# Shaping a nanobody against ferredoxin

The starting design is a 118-residue nanobody that sits against the loops and neighboring helices of its target, ferredoxin, using all three CDRs and part of its framework.

Target sequence: MKIIHSVEKCIGCGLCASICPDFWEMEDNDNKAHLKGQKSETEEEKEIIEESCAKEAAESCPVQAIEIL

Starting nanobody: QVQLVEYGGGSVQAGGYLRLSCVASGSISGYIYMGWYRQAPGKERELVASILSSGRIFYADSVKGRFTISRDNAKNTVYLQMNSLKPEDTAVYYCAAVAEDDEGTLYWGQGTQVTVSS

This is the structural model for those sequences.
């Protein structure tokens, strides 16, 4: 399964990085959340085996910037 | 346009309590997100607690069991009840919100100082 993160939609609230620090981190340069190790300005993807905390992060994002496919 | 104003900051001794409030002003249809953040000197700002319009609540691990977030939709106000305060809770506390009709913008308050002395 795959996490899709829209950096363009992200408003920088930090909720996903607080819920799921295993997958998300806050980046100082743009004050937005990113999947760890990624620096895209538009969209990021990560293959995962299990949803783990990513389901809660997706459901909690106030701007619905996170999908799990 | 939305303005957020924090109230209730101050100085207390360790073990004390404070209740912060954040009042949103302006004509709004509602908030999909309201949250409390804090920034201590020399540290990055961190999310402390948040509440979605769905009622879903988040707390940082460092405050679970001590802090309680709540909102009063009739007054456009979000609260943070802070119990069992510790010196490490010393920070400027900021309110932030996302309005339903302006989902691209995270609005911020000016902050209120909380100081916890041992």
């Amino acid at each position: 399964m795959k996490i899709i993160h829209s950096v363009e939609k992200c408003i920088g609230c930090g909720l996903c990085a607080s819920i799921c620090p295993d997958f998300w981190e806050m980046e100082d340069n743009d004050n937005k959340a990113h999947l760890k190790g990624q620096k895209s300005e538009t969209e990021e993807e990560k293959e995962i085996i299990e949803e783990s905390c990513a389901k809660e992060a997706a459901e909690s994002c106030p701007v619905q910037a996170i999908e799990i496919l | 346009q939305v303005q957020l104003v924090e109230y209730g900051g101050g100085s207390v001794q360790a073990g004390g309590y404070l209740r912060l409030s954040c009042v949103a002003s302006g004509s709004i249809s509602g908030y999909i997100y309201m949250g409390w953040y804090r920034q201590a000197p020399g540290k990055e700002r961190e999310l402390v607690a948040s509440i979605l319009s769905s009622g879903r609540i988040f707390y940082a691990d460092s405050v679970k069991g001590r802090f309680t977030i709540s909102r009063d939709n009739a007054k456009n106000t979000v609260y943070l009840q802070m119990n069992s305060l510790k010196p490490e809770d010393t920070a400027v506390y900021y309110c932030a919100a996302v309005a339903e009709d302006d989902e691209g913008t995270l609005y911020w308050g000016q902050g209120t100082q909380v100081t916890v002395s041992s």

Numbering runs sequentially along each chain, not by an antibody scheme. CDR1 rests on the target's Cys13 and Pro62, CDR2 reaches its helical residues Leu15, Ser18, Ile19, Glu59 and Ser60, and CDR3 covers its Ile11. In the binder's framework, Tyr37 hydrogen-bonds to the backbone of target Cys13, and Leu47 meets target Leu15.

All structures and binding changes here come from computer prediction, not laboratory measurement. Each step applies mutations to the template, meaning the best nanobody so far.

## 1. Tyr33→Arg, Ser50→Asn, Thr105→Val and Leu106→Phe

Binder Tyr33 lies against target Cys13 and Pro62, and binder Leu106 against target Ile11 and Cys13, while Ser50 and Thr105 only graze the target. What happens when all four change?

Predicted affinity decreases sharply. No reliable bound arrangement emerges, so the loss cannot be traced to any one mutation.

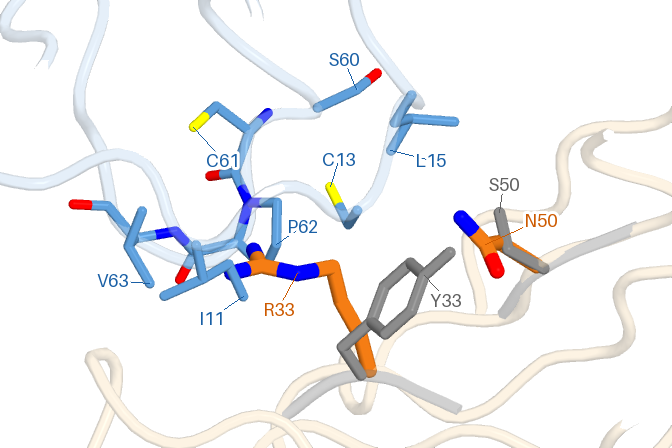
Tyr33→Arg and Ser50→Asn are overlaid on the template's pose, with old side chains gray, new ones orange and target residues, including Cys13, Leu15 and Pro62, blue. In every panel, a dashed line is a polar contact in that particular model; some don't hold up in repeat predictions, and the text doesn't count them.

## 2. Glu103→Pro

Glu103 in CDR3 brushes the target's Ile11 and Val63. Does a rigid, uncharged proline make a difference?

Predicted affinity is essentially unchanged, and the template stays. Proline makes the same glancing contacts, suggesting that this side chain contributes little.

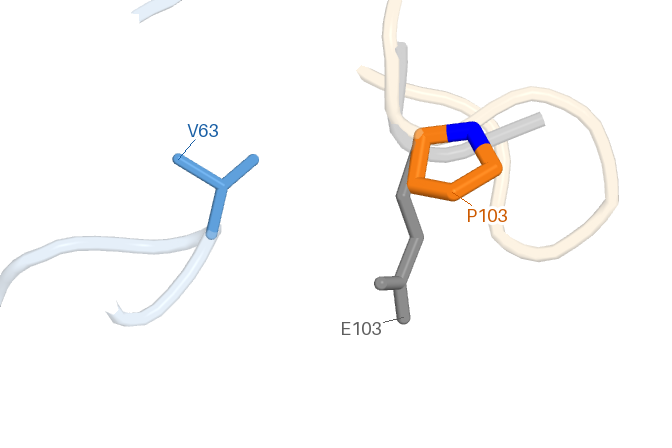
Glu103→Pro is shown beside target Val63.

## 3. Ile32→Glu, Tyr33→Gln, Ser50→Tyr and Phe58→His

The binder's Ile32 and Tyr33 share target Pro62, its Ser50 skims target Leu15, and its Phe58 covers target Leu15, Ser18 and Ile19. How does this mostly more polar set fare?

It is predicted to impair binding severely, leaving the nanobody's position uncertain. Polar groups may be a poor match for this hydrophobic surface, and a tyrosine at binder position 50 may crowd it.

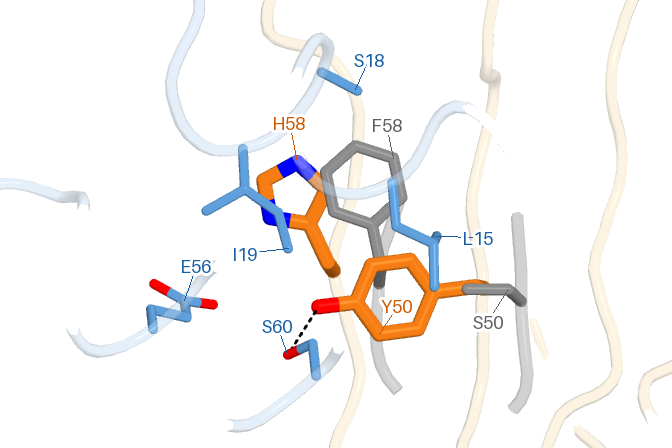
Phe58→His and Ser50→Tyr appear with target Leu15, Ser18 and Ile19.

## 4. Leu106→Phe

Leu106 in CDR3 nestles against the target's loop at Ile11 and Cys13. What does a larger, aromatic side chain do here?

Predicted affinity decreases, so leucine stays. The ring keeps both partners and adds target Gly12, so lost contacts do not explain the result. A flat ring may simply fit this loop less well.

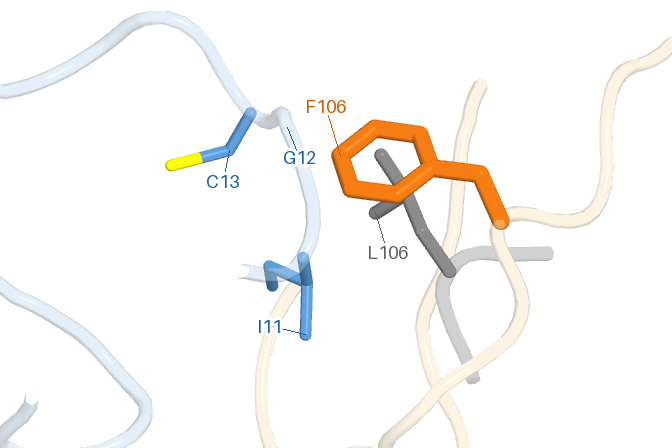
Leu106→Phe is shown against target Ile11, Gly12 and Cys13.

## 5. Ile32→Val, Tyr33→Lys, Ser50→Asp and Gly104→Leu

Binder Ile32 and Tyr33 lean on target Pro62, while binder Ser50 and Gly104 just reach target Leu15 and Ile11, respectively. What follows from these mutations, which bring in two charges?

Predicted affinity decreases steeply, and the complex cannot be modelled with confidence. Burying charges near nonpolar residues is a plausible cost, though no mutation is isolated.

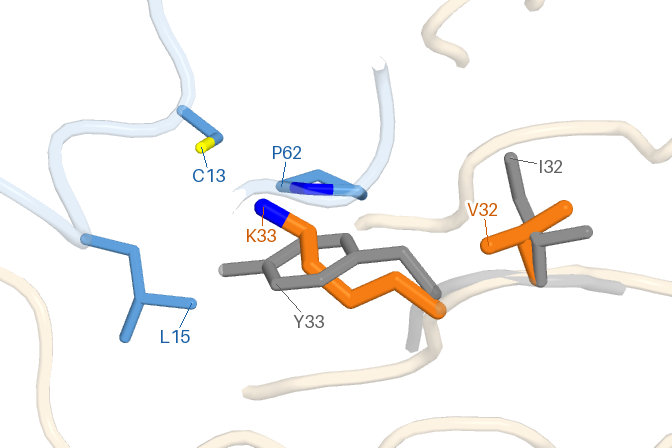
Tyr33→Lys and Ile32→Val are laid onto the template's pose near target Cys13, Leu15 and Pro62.

## 6. Phe58→Ile

Phe58 in CDR2 spans the target's Leu15, Ser18 and Ile19. Can a smaller hydrophobic residue do the same job?

The mutation is predicted to impair binding. Isoleucine keeps target Leu15 and Ile19 but misses Ser18. Neighbors shift too: binder Leu52 leaves target Pro62, while binder Tyr33 gains target Leu15. A broad ring probably covers this helix better than a branched chain.

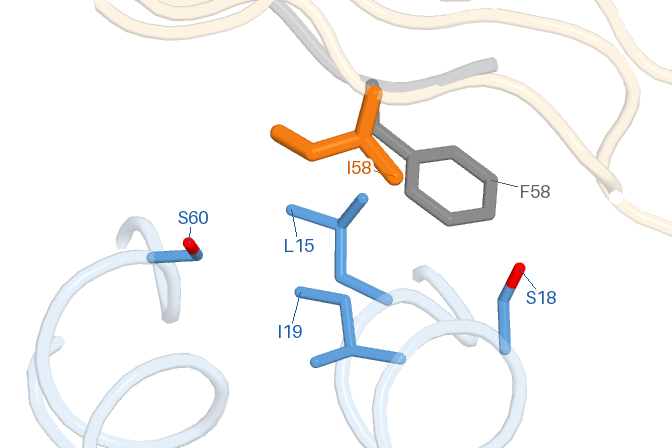
Phe58→Ile appears with target Leu15, Ser18, Ile19 and Ser60.

## 7. Arg56→Tyr and Leu106→Phe

Binder Arg56 forms a salt bridge with target Glu59 and touches Ser60, while binder Leu106 meets target Ile11 and Cys13. What if both become aromatic?

Predicted affinity decreases. The tyrosine trades the salt bridge for a hydrogen bond to target Glu56 and lies against Ile19 and Ser60, and the phenylalanine retains leucine's partners. Leu106→Phe was unfavorable alone and may account for the decline.

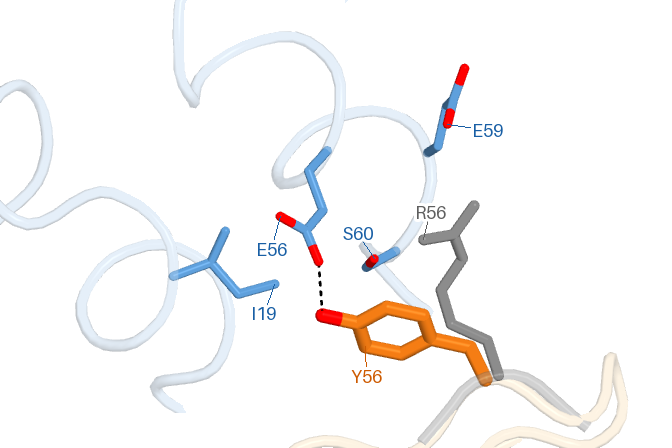
Arg56→Tyr is shown among target Ile19, Glu56, Glu59 and Ser60.

## 8. Val98→Phe

Val98 in CDR3 touches the target's Ile11. How does the interface respond to a bulkier residue?

Predicted affinity increases, and this design becomes the template. The ring reaches target Val63 as well as Ile11, probably burying more hydrophobic surface. Meanwhile, target Ser60 gains a hydrogen bond from binder Arg56 and loses contact with binder Leu52.

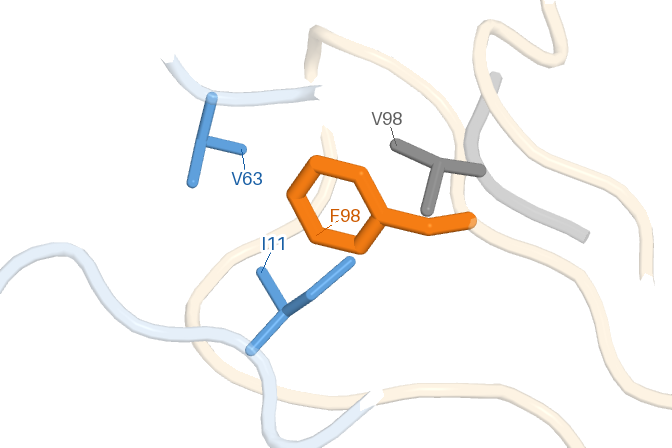
Val98→Phe appears beside target Ile11 and Val63.

## 9. Phe98→His and Leu106→Phe

Binder Phe98 now bridges target Ile11 and Val63, and binder Leu106 sits on target Ile11 and Cys13. What comes of changing both?

The pair is predicted to impair binding. Histidine holds only target Ile11, while the new phenylalanine keeps leucine's contacts. A smaller, more polar ring may suit binder position 98 less well, but Leu106→Phe could also explain the loss.

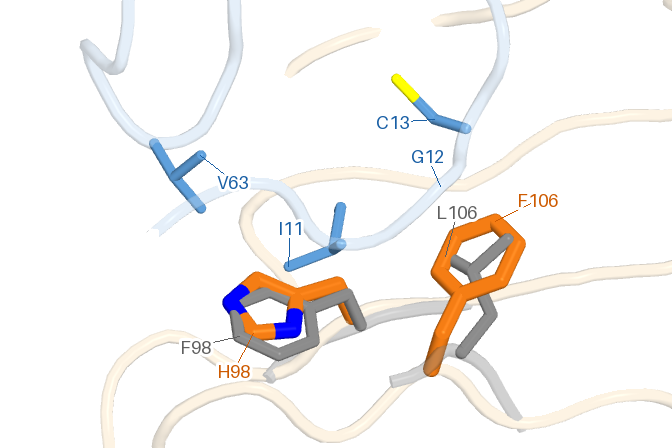
Leu106→Phe and Phe98→His are shown with target Ile11, Gly12, Cys13 and Val63.

## 10. Tyr33→Trp, Ser50→Asn, Gly104→Asn and Leu106→Ile

The binder's Tyr33 and Leu106 both contact target Cys13, whereas its Ser50 and Gly104 scarcely reach the target. Is it enough to keep position 33 aromatic and 106 aliphatic?

Not in this combination: predicted affinity decreases greatly, with no dependable pose to inspect. Size and shape may matter as much as chemical class, although either asparagine could be responsible.

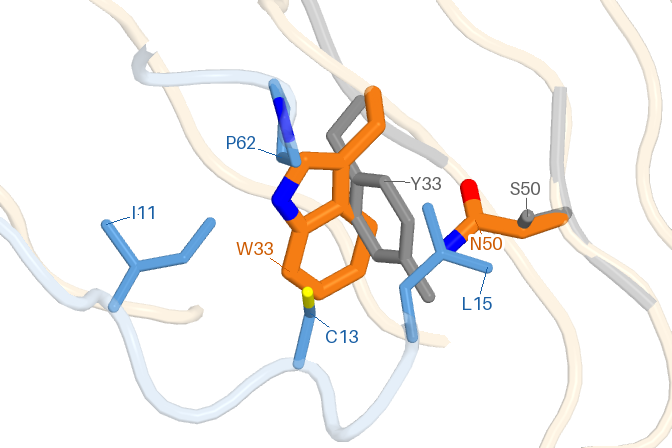
Tyr33→Trp and Ser50→Asn are superimposed on the template's pose by target Ile11, Cys13, Leu15 and Pro62.

## 11. Arg56→Lys

Binder Arg56 pairs with target Glu59 and hydrogen-bonds to target Ser60. Does the kind of positive side chain matter?

Predicted affinity holds about level, and arginine stays. Lysine touches target Ser60 without the salt bridge or hydrogen bond, which suggests that those polar links add little.

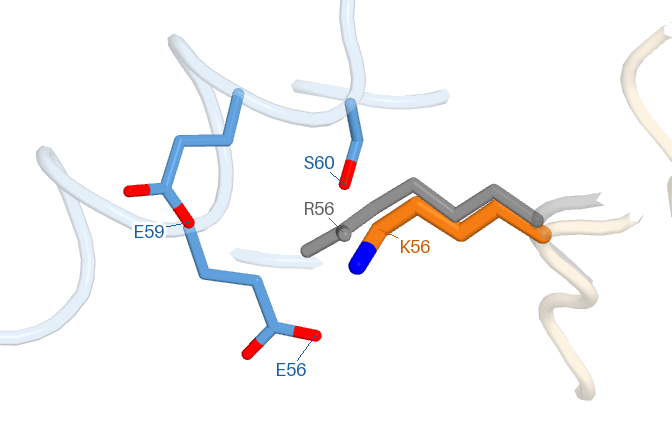
Arg56→Lys appears near target Glu56, Glu59 and Ser60.

## 12. Ile28→Asp and Thr105→Met

Ile28 in CDR1 has no lasting contact with the target, and Thr105 in CDR3 only brushes target Ile11. What do mutations at these outlying positions bring?

They are predicted to improve binding greatly, and both enter the template. Methionine settles against target Ile11, Asn31 and Lys32, and binder Tyr33 picks up target Leu15. The aspartate makes no steady contact, so methionine's long, flexible side chain is the likelier cause, although neither is tested alone.

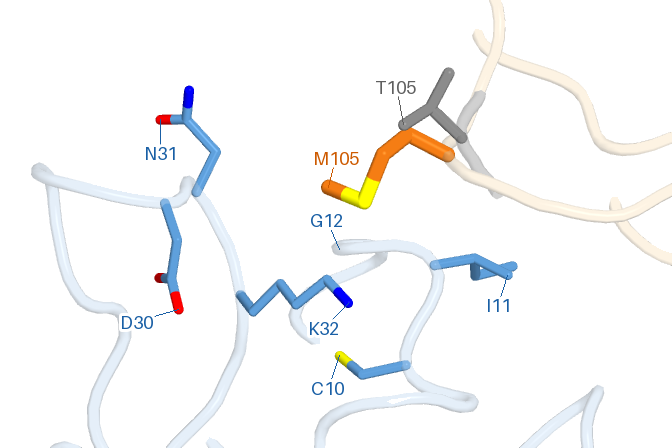
Thr105→Met is shown with target residues including Ile11, Asn31 and Lys32.

## 13. Phe58→Tyr

Binder Phe58 still lies across target Leu15, Ser18 and Ile19. What does adding a hydroxyl do?

Predicted affinity hardly moves, and the template is retained. Tyrosine covers the same residues, consistent with the ring doing the work.

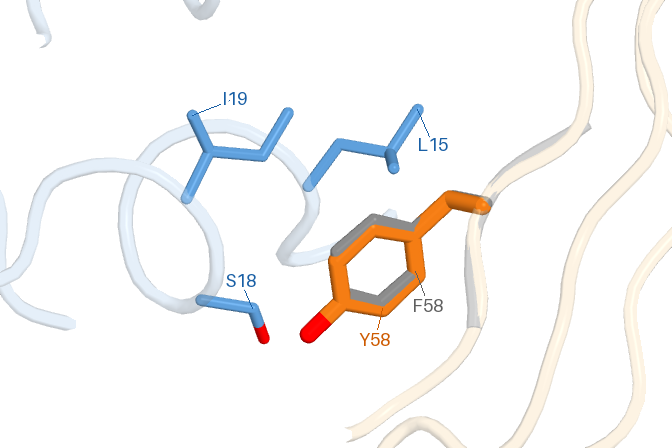
Phe58→Tyr appears against target Leu15, Ser18 and Ile19.

## 14. Tyr33→Phe

Binder Tyr33 contacts target Cys13, Leu15 and Pro62. What does removing its hydroxyl do?

Binding is predicted to stay about the same, so the template is unchanged. Phenylalanine preserves these contacts, implying that the hydroxyl is dispensable.

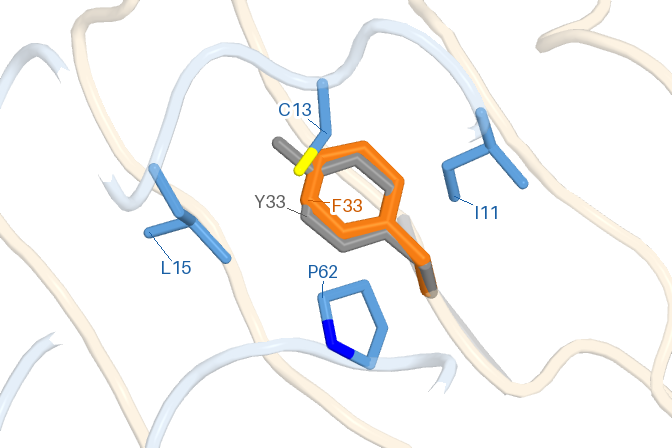
Tyr33→Phe is shown among target Ile11, Cys13, Leu15 and Pro62.

## 15. Tyr33→Ile and Leu106→Phe

Binder Tyr33 rests on target Cys13, Leu15 and Pro62. Binder Leu106 now lines target Ile11, Gly12 and Cys13, with a backbone-to-backbone hydrogen bond to Ile11. Can these positions trade aromatic and aliphatic character?

Predicted affinity decreases sharply, and no trustworthy pose remains. Leu106→Phe alone cost less on an earlier template, so losing the ring at binder position 33 probably adds to the damage.

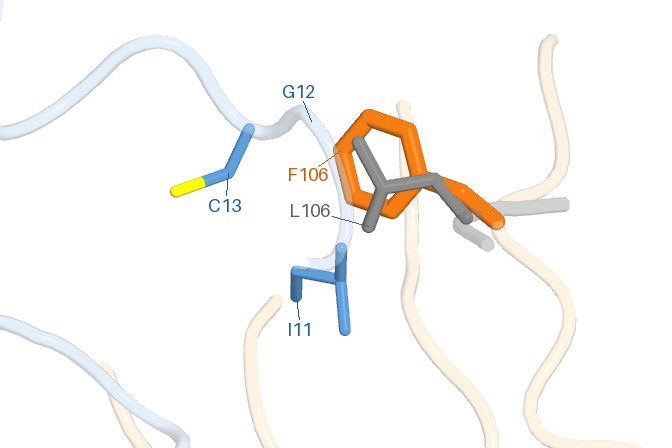
Leu106→Phe appears alongside target Ile11, Gly12 and Cys13.

## 16. Ser50→Lys, Phe98→Leu, Gly104→Ser and Leu106→Ile

Binder Phe98 and Leu106 both press on target Ile11, which binder Gly104 grazes, and binder Ser50 skims target Leu15. How does this combination fare?

It is predicted to impair binding heavily. Without a credible pose the cause is unclear, but disturbed packing around target Ile11 and a long, charged residue near target Leu15 are both candidates.

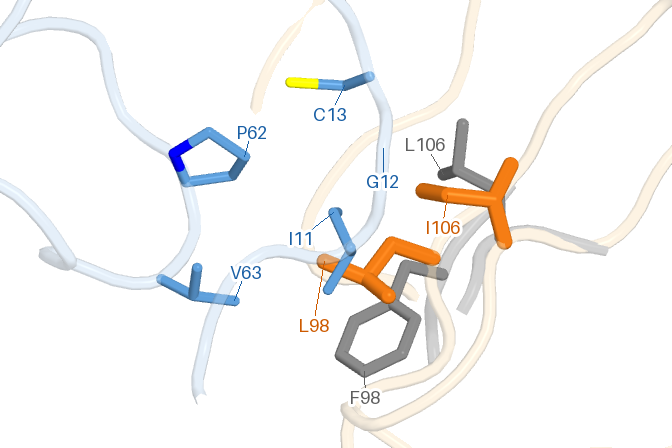
Leu106→Ile and Phe98→Leu are overlaid on the template's pose near target Ile11, Cys13 and Val63.

## 17. Arg56→Phe, Phe58→Leu, Gly104→Val and Leu106→Tyr

The binder's Arg56 and Phe58 engage the target's helices, while its Leu106 and, faintly, Gly104 meet the loop around target Ile11. What happens when both regions change?

A large decrease in predicted affinity follows, and the binding geometry is unresolved. Removing the ring at binder position 58 and adding one at 106 were each unfavorable earlier, so similar penalties may combine here.

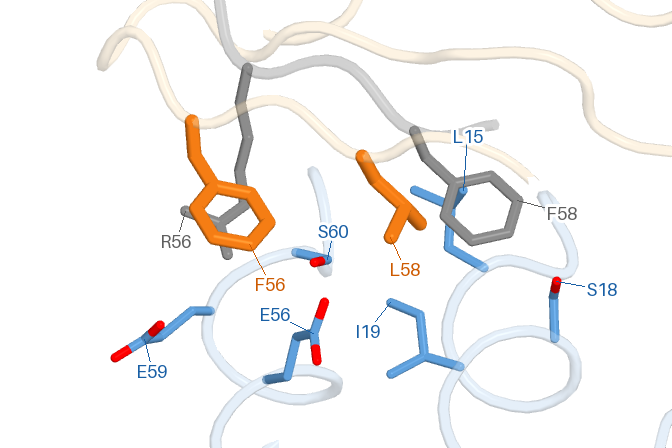
Phe58→Leu and Arg56→Phe are shown with target residues including Leu15, Ile19, Glu59 and Ser60.

## 18. Ser29→Gly, Tyr33→Phe, Phe98→Val and Met105→Arg

Binder Ser29 has no stable target contact, and Tyr33 meets target Cys13, Leu15 and Pro62. Binder Phe98 and Met105 share target Ile11, the former also reaching Val63 and the latter Asn31 and Lys32. What is the net effect of replacing them?

Predicted affinity decreases greatly. Valine misses target Val63, arginine only grazes target Ile11, and the new phenylalanine lacks target Leu15. Binder Arg56 and Leu106 also lose their hydrogen bonds. Since Tyr33→Phe alone was neutral, the CDR3 mutations are the likeliest causes.

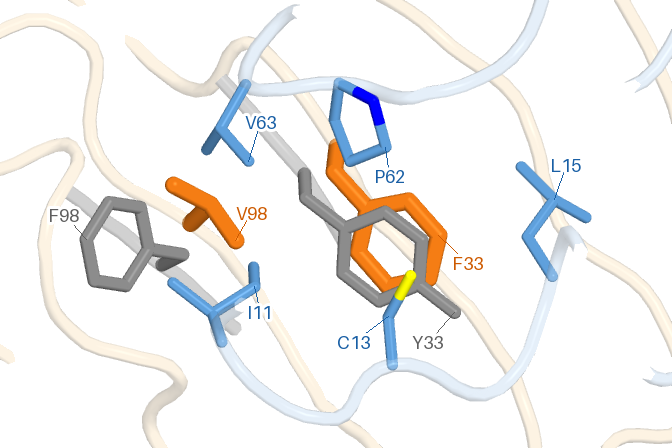
Tyr33→Phe and Phe98→Val appear with target Ile11, Cys13, Leu15, Pro62 and Val63.

## 19. Gly30→Ile, Tyr33→Phe, Phe58→Tyr and Ala99→Pro

Binder Gly30 and Ala99 make no persistent target contact, while binder Tyr33 and Phe58 cover the patch around target Leu15. What results when two previously neutral ring swaps join two loop mutations?

The set is predicted to improve binding and becomes the template. The rings keep their partners, neither isoleucine nor proline steadily touches the target, and binder Phe98 loses target Val63, so contacts do not explain the gain. The loop mutations may stabilize the bound shape of CDR1 and CDR3, but neither is isolated.

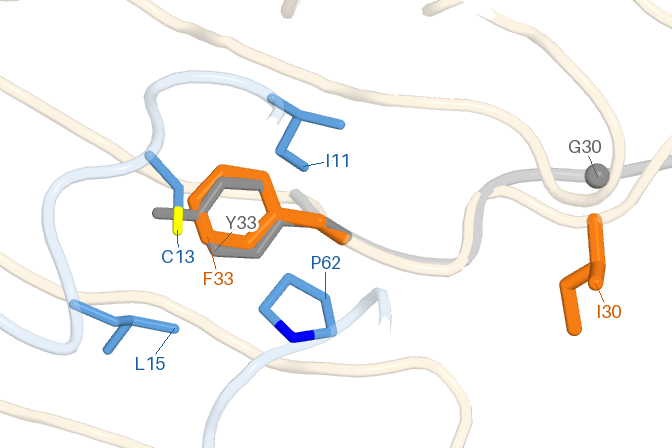
Tyr33→Phe and Gly30→Ile are shown with target Ile11, Cys13, Leu15 and Pro62.

## What this target wants from a binder

The best design is that of step 19, with far higher predicted affinity than the start and a confidently modelled interface. It carries Ile28→Asp, Gly30→Ile, Tyr33→Phe, Phe58→Tyr, Val98→Phe, Ala99→Pro and Thr105→Met.

Final nanobody: QVQLVEYGGGSVQAGGYLRLSCVASGSDSIYIFMGWYRQAPGKERELVASILSSGRIYYADSVKGRFTISRDNAKNTVYLQMNSLKPEDTAVYYCAAFPEDDEGMLYWGQGTQVTVSS

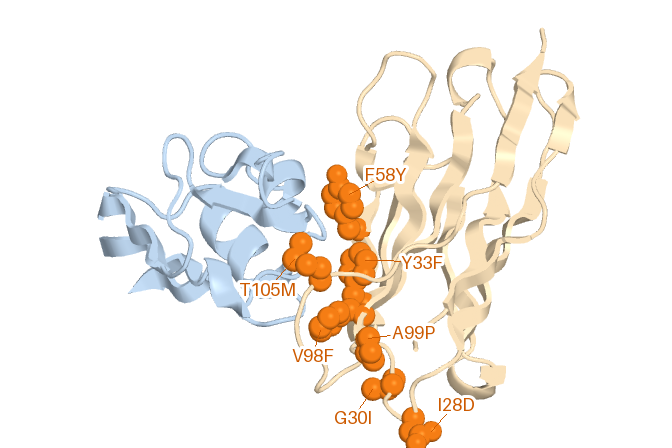
The whole final complex shows the target in pale blue, the binder in pale orange and side chains that differ from the start as orange spheres.

The predictions favor well-fitted hydrophobic packing. Phenylalanine or tyrosine suits binder position 33, over target Cys13, Leu15 and Pro62, and position 58, over target Leu15, Ser18 and Ile19. Around target Ile11, the favored binder residues are Phe98, Leu106 and Met105, the last extending to target Asn31 and Lys32. Arginine and lysine serve about equally at binder position 56. The binder's Ile32, Tyr37, Leu47 and Leu52 complete the interface but are never probed individually.

The predictions disfavor phenylalanine at binder position 106 and isoleucine at 58. Combinations that replace binder Ser50 or Gly104, or put anything but phenylalanine or tyrosine at 33, also fare badly. Those changes are best treated with caution, though their separate costs remain unknown.